Client: The target is ACP S-malonyltransferase from Chloroflexota: MQVILSDHNCEGHAKAIFDVLLYDGTWLQLVPMQMRWFRDIKLSTKAKDEEVWQLCQNRGYILLTGNRTANDKNESLEMAIRRLVTPDSLPVLTIGNLQRVLADPIYCRACGERLAEIVDELYKYRGITRLYIP

The starting design is a 75-residue minibinder: NNMTPRDRRRARRLKREAARVLGRLPRRIRRRLERLLGAQVGDMGPAMLKRVVRMMEHEPEELAEILDRQLARRQ

Modelled complex:
């Protein structure tokens, strides 16, 4: 069962995206996966980006995060990924437009379907540092 | 329908591939999948169709069980 770990800063967005897959019903039977939150794994919201990324790699989690282009946090995560990535590393999935996830049901559905497609074909995406969704 | 023209072309290609794979299956499982897919395939986008084709190639009986459960839930 593939685990998707939501970044603490985008839990509402991640839930909305995952609900697309839950409500369809067929997706989760065809491509088993589950969403987890920082609280589920007792991870501090103050954990450093490198620590979060490394934990995801060690546990086989796919990290789902928001697109925060002007955020120092995105830069720190990018630096950690570049230093530590291997050909087998799991990608970080980044929501391209957080506002649209909540405001645009078509966009949200596209994110959910892309998430499922990536998990289904995960072997194609190992070693890629970051993928934007949808 | 929210699919782009590209997505519609991809879905048509995948439906043709599904038909080819289906034609190679033993008669009993082929007939079962034809019925189950006939009831459900119209609602599937290209990403789901791709997964269905792959599963039909490798685990056709498990695919049939999934589709059967999903059809029962919708009724």
């Amino acid at each position: 069962m593939q685990v998707i770990l939501s970044d603490h800063n985008c839990e509402g967005h991640a839930k909305a995206i995952f609900d697309v897959l839950l409500y369809d019903g067929t997706w989760l039977q065809l491509v088993p996966m589950q969403m987890r939150w920082f609280r589920d794994i007792k991870l501090s919201t103050k954990a450093k980006d490198e620590e979060v990324w490394q934990l995801c790699q060690n546990r086989g989690y796919i990290l789902l995060t928001g697109n925060r282009t002007a955020n120092d946090k995105n830069e720190s995560l990018e630096m950690a990924i570049r230093r530590l990535v291997t050909p087998d590393s799991l990608p970080v999935l980044t929501i391209g437009n957080l506002q649209r996830v909540l405001a645009d049901p078509i966009y949200c559905r596209a994110c959910g379907e892309r998430l499922a497609e990536i998990v289904d074909e995960l072997y194609k995406y190992r070693g890629i540092t970051r993928l934007y969704i949808p | 329908n929210n699919m782009t023209p590209r997505d519609r072309r991809r879905a048509r290609r995948l439906k043709r591939e599904a038909a080819r794979v289906l034609g190679r299956l033993p008669r009993r499982i082929r007939r079962r999948l034809e019925r189950l897919l006939g009831a459900q395939v119209g609602d599937m986008g290209p990403a789901m169709l791709k997964r269905v084709v792959r599963m039909m190639e490798h685990e056709p009986e498990e695919l049939a069980e999934i589709l059967d459960r999903q059809l029962a839930r919708r009724q």

Where do they meet?

Consultant: Binder helices 3 and 4 cover a hydrophobic patch around target W27, L30 and V31, beside the target's acidic E113, E117, D120 and E121. All structures and outcomes here are predictions, with nothing measured.

Client: Binder A47, in helix 3, rests against target W27 and E117. What does A47->I do?

Consultant: It is predicted to weaken binding greatly, and no reliable pose emerges. The space probably cannot hold a branched side chain. The starting design stays as the parent, the best design so far and the basis for each variant.

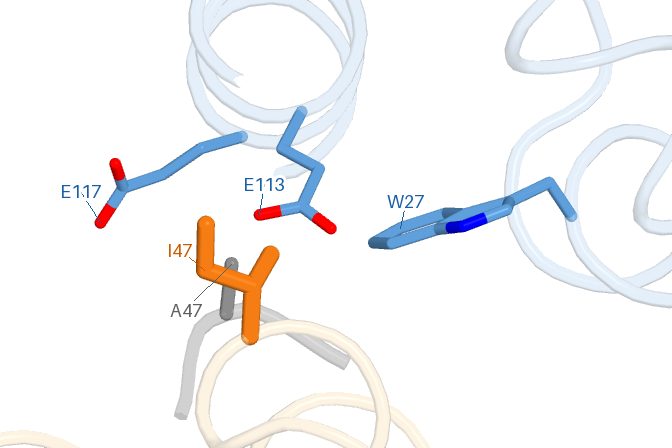
A47->I beside target W27, E113 and E117, with the old side chain gray, the new one orange and target residues blue. The close-ups each come from a single predicted structure, whose polar contacts are dashed; the description keeps to bonds found in a majority of the models.

Client: And R28->P, at a helix 2 position with no steady target contact?

Consultant: That is computed to be very unfavorable, leaving the binder's placement uncertain. Contacts don't explain it, but proline may disrupt the helix and with it the fold.

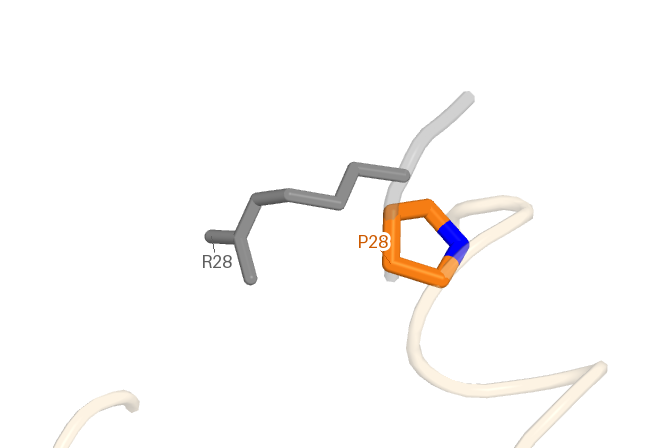
R28->P laid onto the parent's pose, with no target residue near enough to draw.

Client: In helix 3, R51 lies against target L30, V31 and D120, and V52 grazes L30. Binder R51 and R54 both form salt bridges with target D120, and hydrogen-bond to the backbones of L30 and D120, respectively. What about A47->R, R51->I, V52->A and R54->Y together?

Consultant: Predicted binding weakens sharply, with no dependable pose. Crowding at binder position 47 or the loss of both salt bridges could be responsible, but this variant cannot separate them.

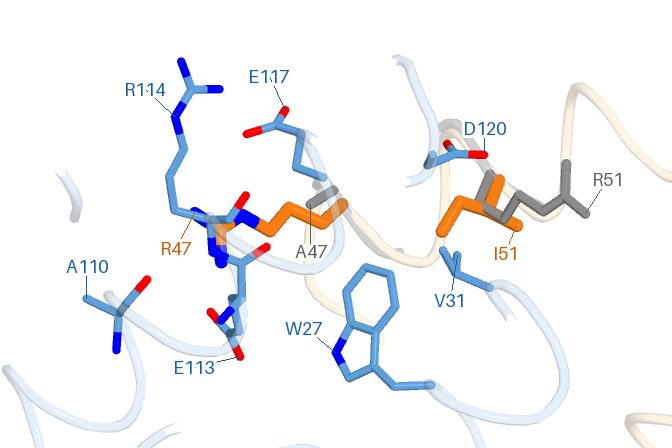
R51->I and A47->R laid onto the parent's pose, near target residues including W27, V31, E113, E117 and D120.

Client: Binder Q40, in helix 2, has no consistent target partner. How does Q40->M fare?

Consultant: It is predicted to strengthen binding and enters the parent. The methionine only brushes target T26, so contacts explain little of the gain.

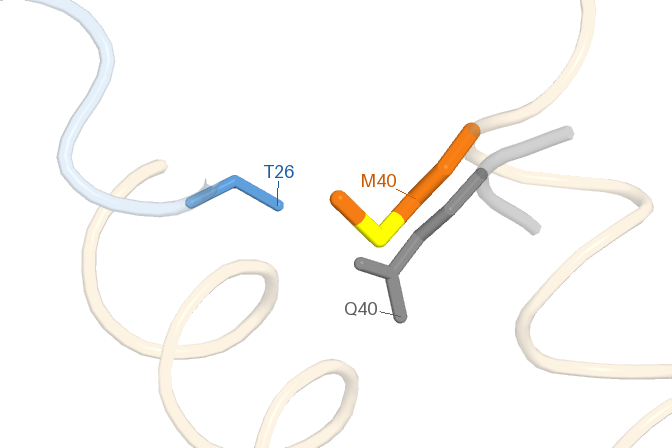
Q40->M beside target T26.

Client: Binder Q70, in helix 4, touches target G25, T26 and Q29, hydrogen-bonding to the latter two. What about Q70->H?

Consultant: The substitution is computed to be unfavorable, so glutamine stays. Histidine keeps the bond and packing with target T26 but loses G25 and Q29. The flexible amide probably spans these neighbors better than a ring.

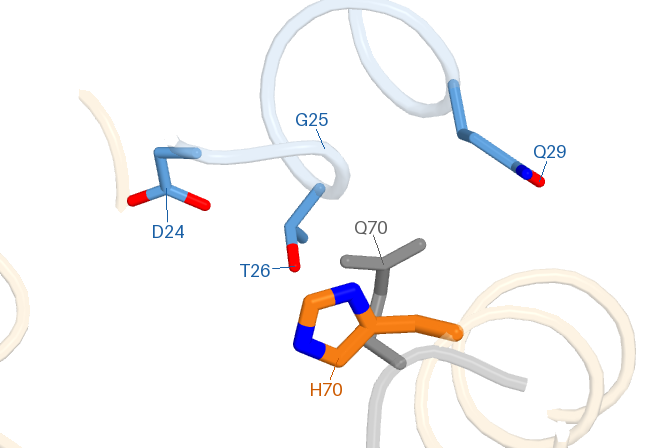
Q70->H with target D24, G25, T26 and Q29.

Client: Another variant combines R10->Q in helix 1, P26->G in a loop, L36->V in helix 2 and R73->K in helix 4. Binder R10 forms a salt bridge with target E117, binder R73 grazes target G25, and the others have no steady contact. What happens?

Consultant: The set is predicted to strengthen binding, and all four carry forward. None of the new residues steadily touches the target. That salt bridge appears dispensable here, but the gain is unexplained and cannot be assigned to one substitution.

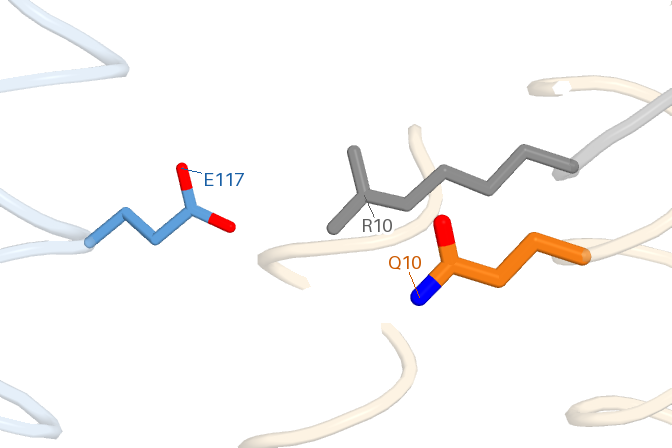
R10->Q beside target E117.

Client: What about R51->I alone, giving up the arginine's bonds to target D120 and the L30 backbone?

Consultant: It is computed to be favorable and joins the parent. Isoleucine nestles against target W27, L30, V31, A116 and D120. Binder M55 now reaches target L30, while binder A47 trades target W27 for E113. This largely nonpolar pocket seems to prefer a compact hydrophobic group to a charge. The earlier combination containing R51->I therefore probably suffered from its other substitutions.

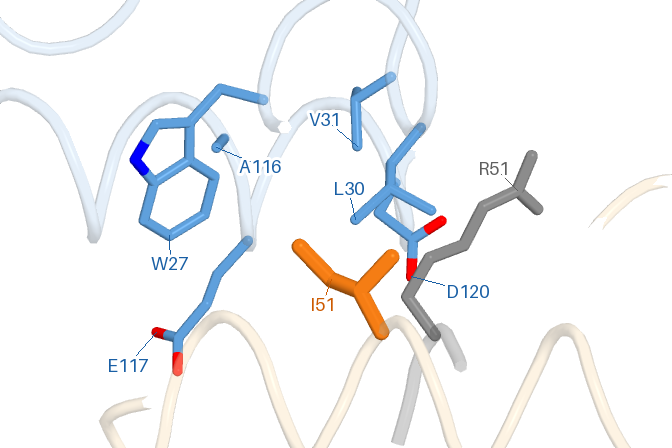
R51->I among target W27, L30, V31, A116, E117 and D120.

Client: Binder A47 now sits against target E113 and E117. What does A47->D do?

Consultant: It is predicted to weaken binding severely, and no convincing pose remains. Aspartate would put a negative charge beside two glutamates, probably adding repulsion to crowding.

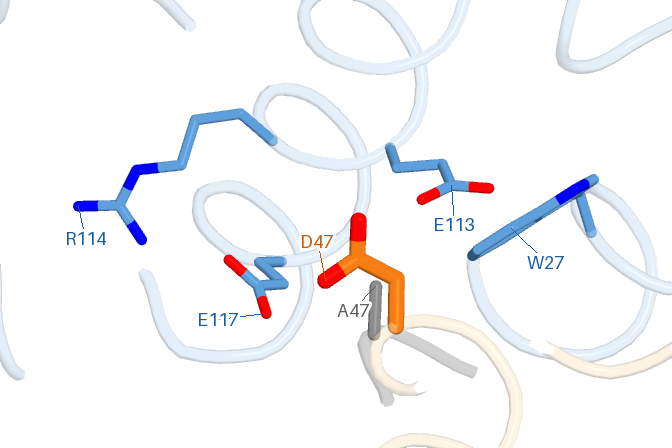
A47->D laid onto the parent's pose, near target W27, E113, R114 and E117.

Client: Binder R54 leans on target D120 and forms a salt bridge with it. And R54->D?

Consultant: This is computed to be highly unfavorable, with no trustworthy placement. Reversing the charge likely turns attraction to the target's acidic stretch into repulsion.

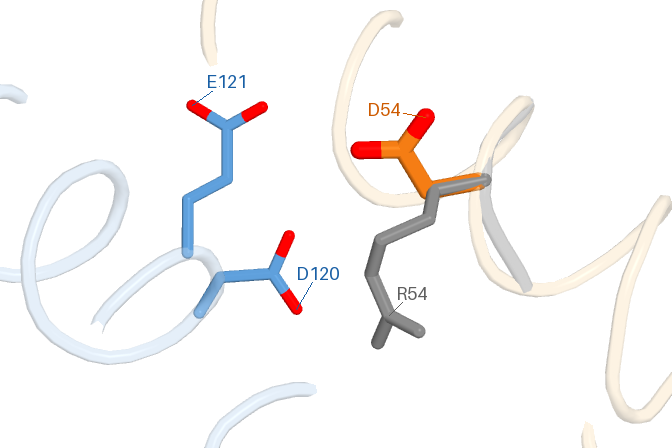
R54->D laid onto the parent's pose, near target D120 and E121.

Client: Binder K50, in helix 3, makes a salt bridge with target E121. How about K50->Y?

Consultant: Binding is predicted to weaken, so lysine stays. Tyrosine touches and hydrogen-bonds to target E121, and binder R54 shifts its packing from target D120 to E121. A neutral hydrogen bond seems a poor exchange for a charge pair on such an acidic surface.

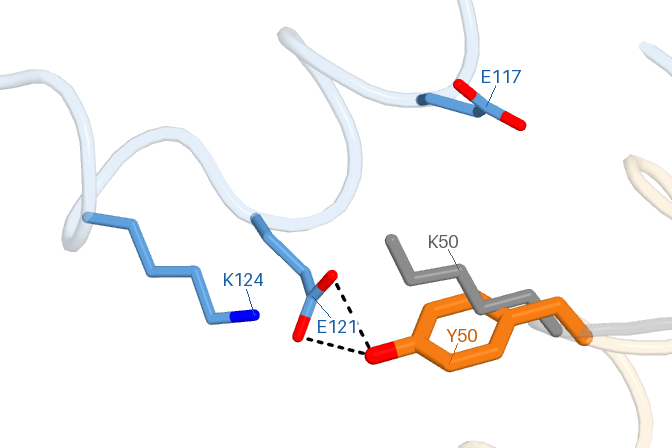
K50->Y with target E117, E121 and K124.

Client: Binder I51 fills the pocket around target W27, L30, V31 and A116. What does I51->Y give?

Consultant: A large predicted weakening, without a reliable pose. The pocket accepts isoleucine and, less well, flexible arginine, so a rigid aromatic ring is probably too bulky.

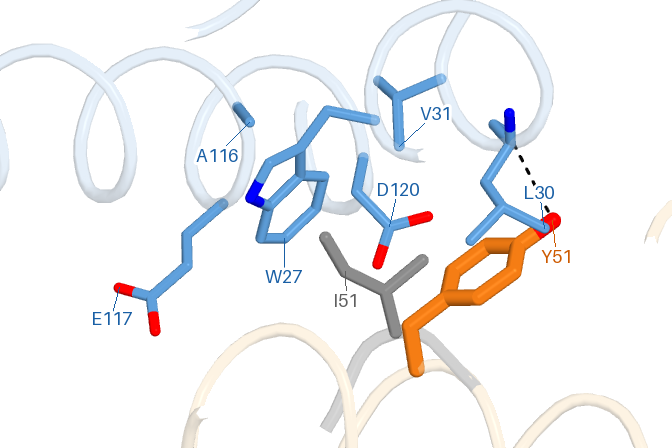
I51->Y among target W27, L30, V31, A116, E117 and D120.

Client: Suppose I51->R in that pocket comes with G26->P and G45->S in loops and M56->I in helix 3, three positions without steady target contacts?

Consultant: The combination is computed to be unfavorable, and the parent stands. Arginine recovers its former bonds but misses target W27 and A116. Of the others, only serine reaches the target, skimming W27 and E113. Binder M55 and R54 lose their packing on target L30 and D120, respectively, and binder A47 shifts from target E113 to W27. Undoing the isoleucine plausibly explains the loss, though the other substitutions may contribute.

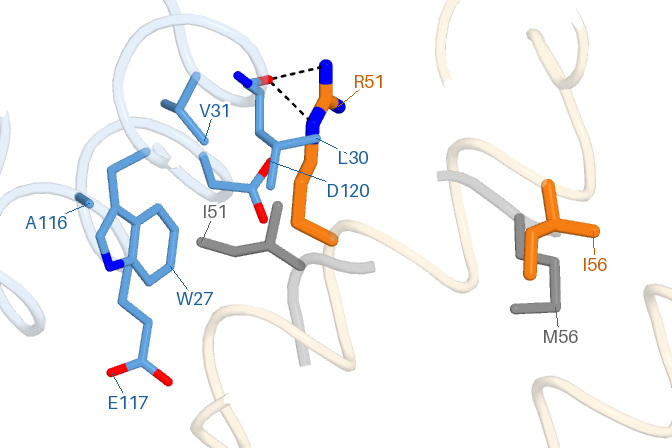
I51->R and M56->I, with target W27, L30, V31, A116, E117 and D120.

Client: Back at binder A47, against target E113 and E117, what about A47->E?

Consultant: Predicted binding is much weaker, and the pose is unresolved. Charge repulsion is plausible, but neutral isoleucine also fares badly here, so size may be the shared problem.

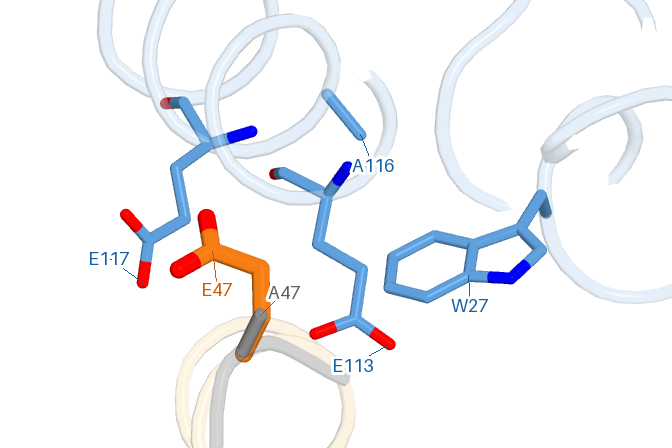
A47->E laid onto the parent's pose, near target W27, E113, A116 and E117.

Client: In helix 3, V52 grazes target L30 and M55 presses against it. What do V52->Y and M55->L do together?

Consultant: They are computed to be strongly unfavorable, with no credible pose. Tyrosine may crowd the interface, or leucine may lack methionine's reach; neither is tried alone.

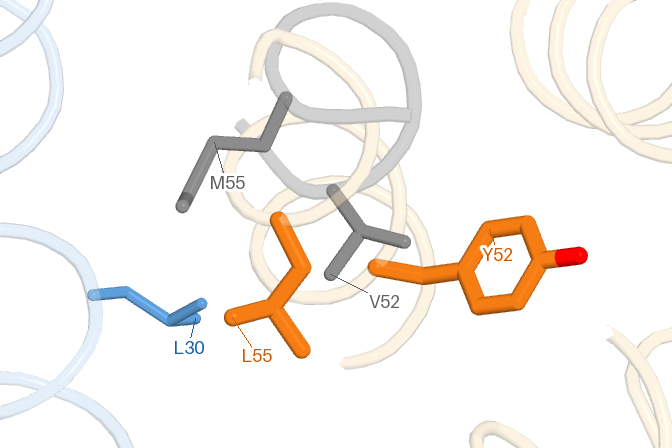
M55->L and V52->Y laid onto the parent's pose, beside target L30.

Client: Binder L67, in helix 4, only brushes target T26. And L67->A?

Consultant: It is predicted to weaken binding greatly. Alanine has no steady target contact, although binder V52 now settles against target L30. Such small contact changes hardly explain the loss; the leucine may support the binder's own helix packing.

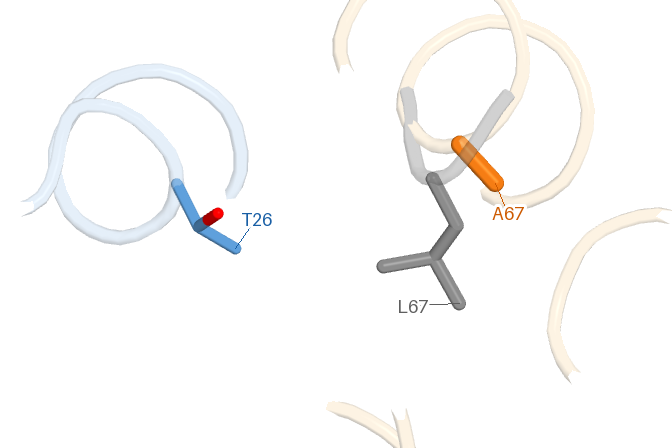
L67->A beside target T26.

Client: Also in helix 4, D68 has no steady target partner, while R69 hydrogen-bonds to target Q29. What about D68->E with R69->Y?

Consultant: The pair is computed to be favorable and is kept. Binder Y69 lies against target Q29, binder Q70 gains a hydrogen bond to that same residue, and binder E68 makes no lasting contact. The ring may help position the target's glutamine, though neither substitution can take sole credit.

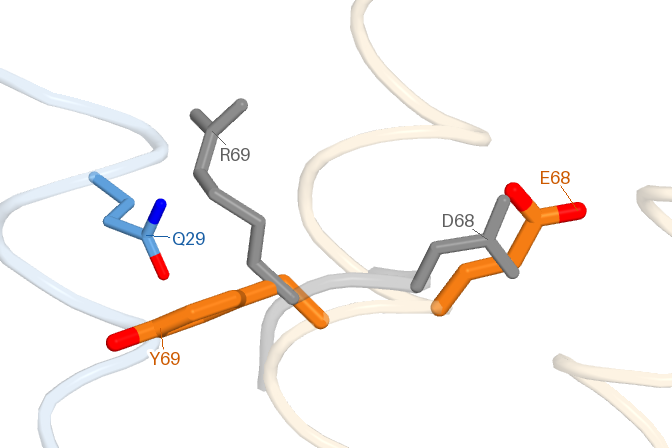
R69->Y and D68->E beside target Q29.

Client: Which design comes out best overall?

Consultant: That last variant, predicted to bind far more strongly than the start: NNMTPRDRRQARRLKREAARVLGRLGRRIRRRLERVLGAMVGDMGPAMLKIVVRMMEHEPEELAEILEYQLAKRQ

It carries R10->Q, P26->G, L36->V, Q40->M, R51->I, D68->E, R69->Y and R73->K.

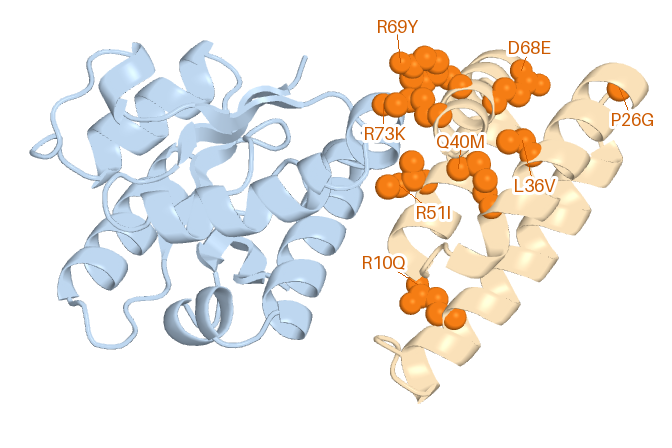
The final complex, with the target pale blue, the binder pale orange and side chains that differ from the start as orange spheres.

Client: So what does this target want from a binder?

Consultant: The predictions favor a hydrophobic center, with binder M48, I51, M55 and I66 gathered around target L30, a compact aliphatic side chain at 51 and a small alanine at 47. Alongside, they favor positive charges, with binder K50 facing target E117 and E121, and binder R54 facing target D120. In helix 4, the preferred design packs Y69 against target Q29 and hydrogen-bonds to it through binder Q70.

They disfavor larger or acidic residues at binder position 47, tyrosine at 50 or 51, aspartate at 54, histidine at 70, and V52->Y paired with M55->L. They also favor keeping proline out of helix 2 and retaining binder L67, probably because the interface depends on the fold behind it.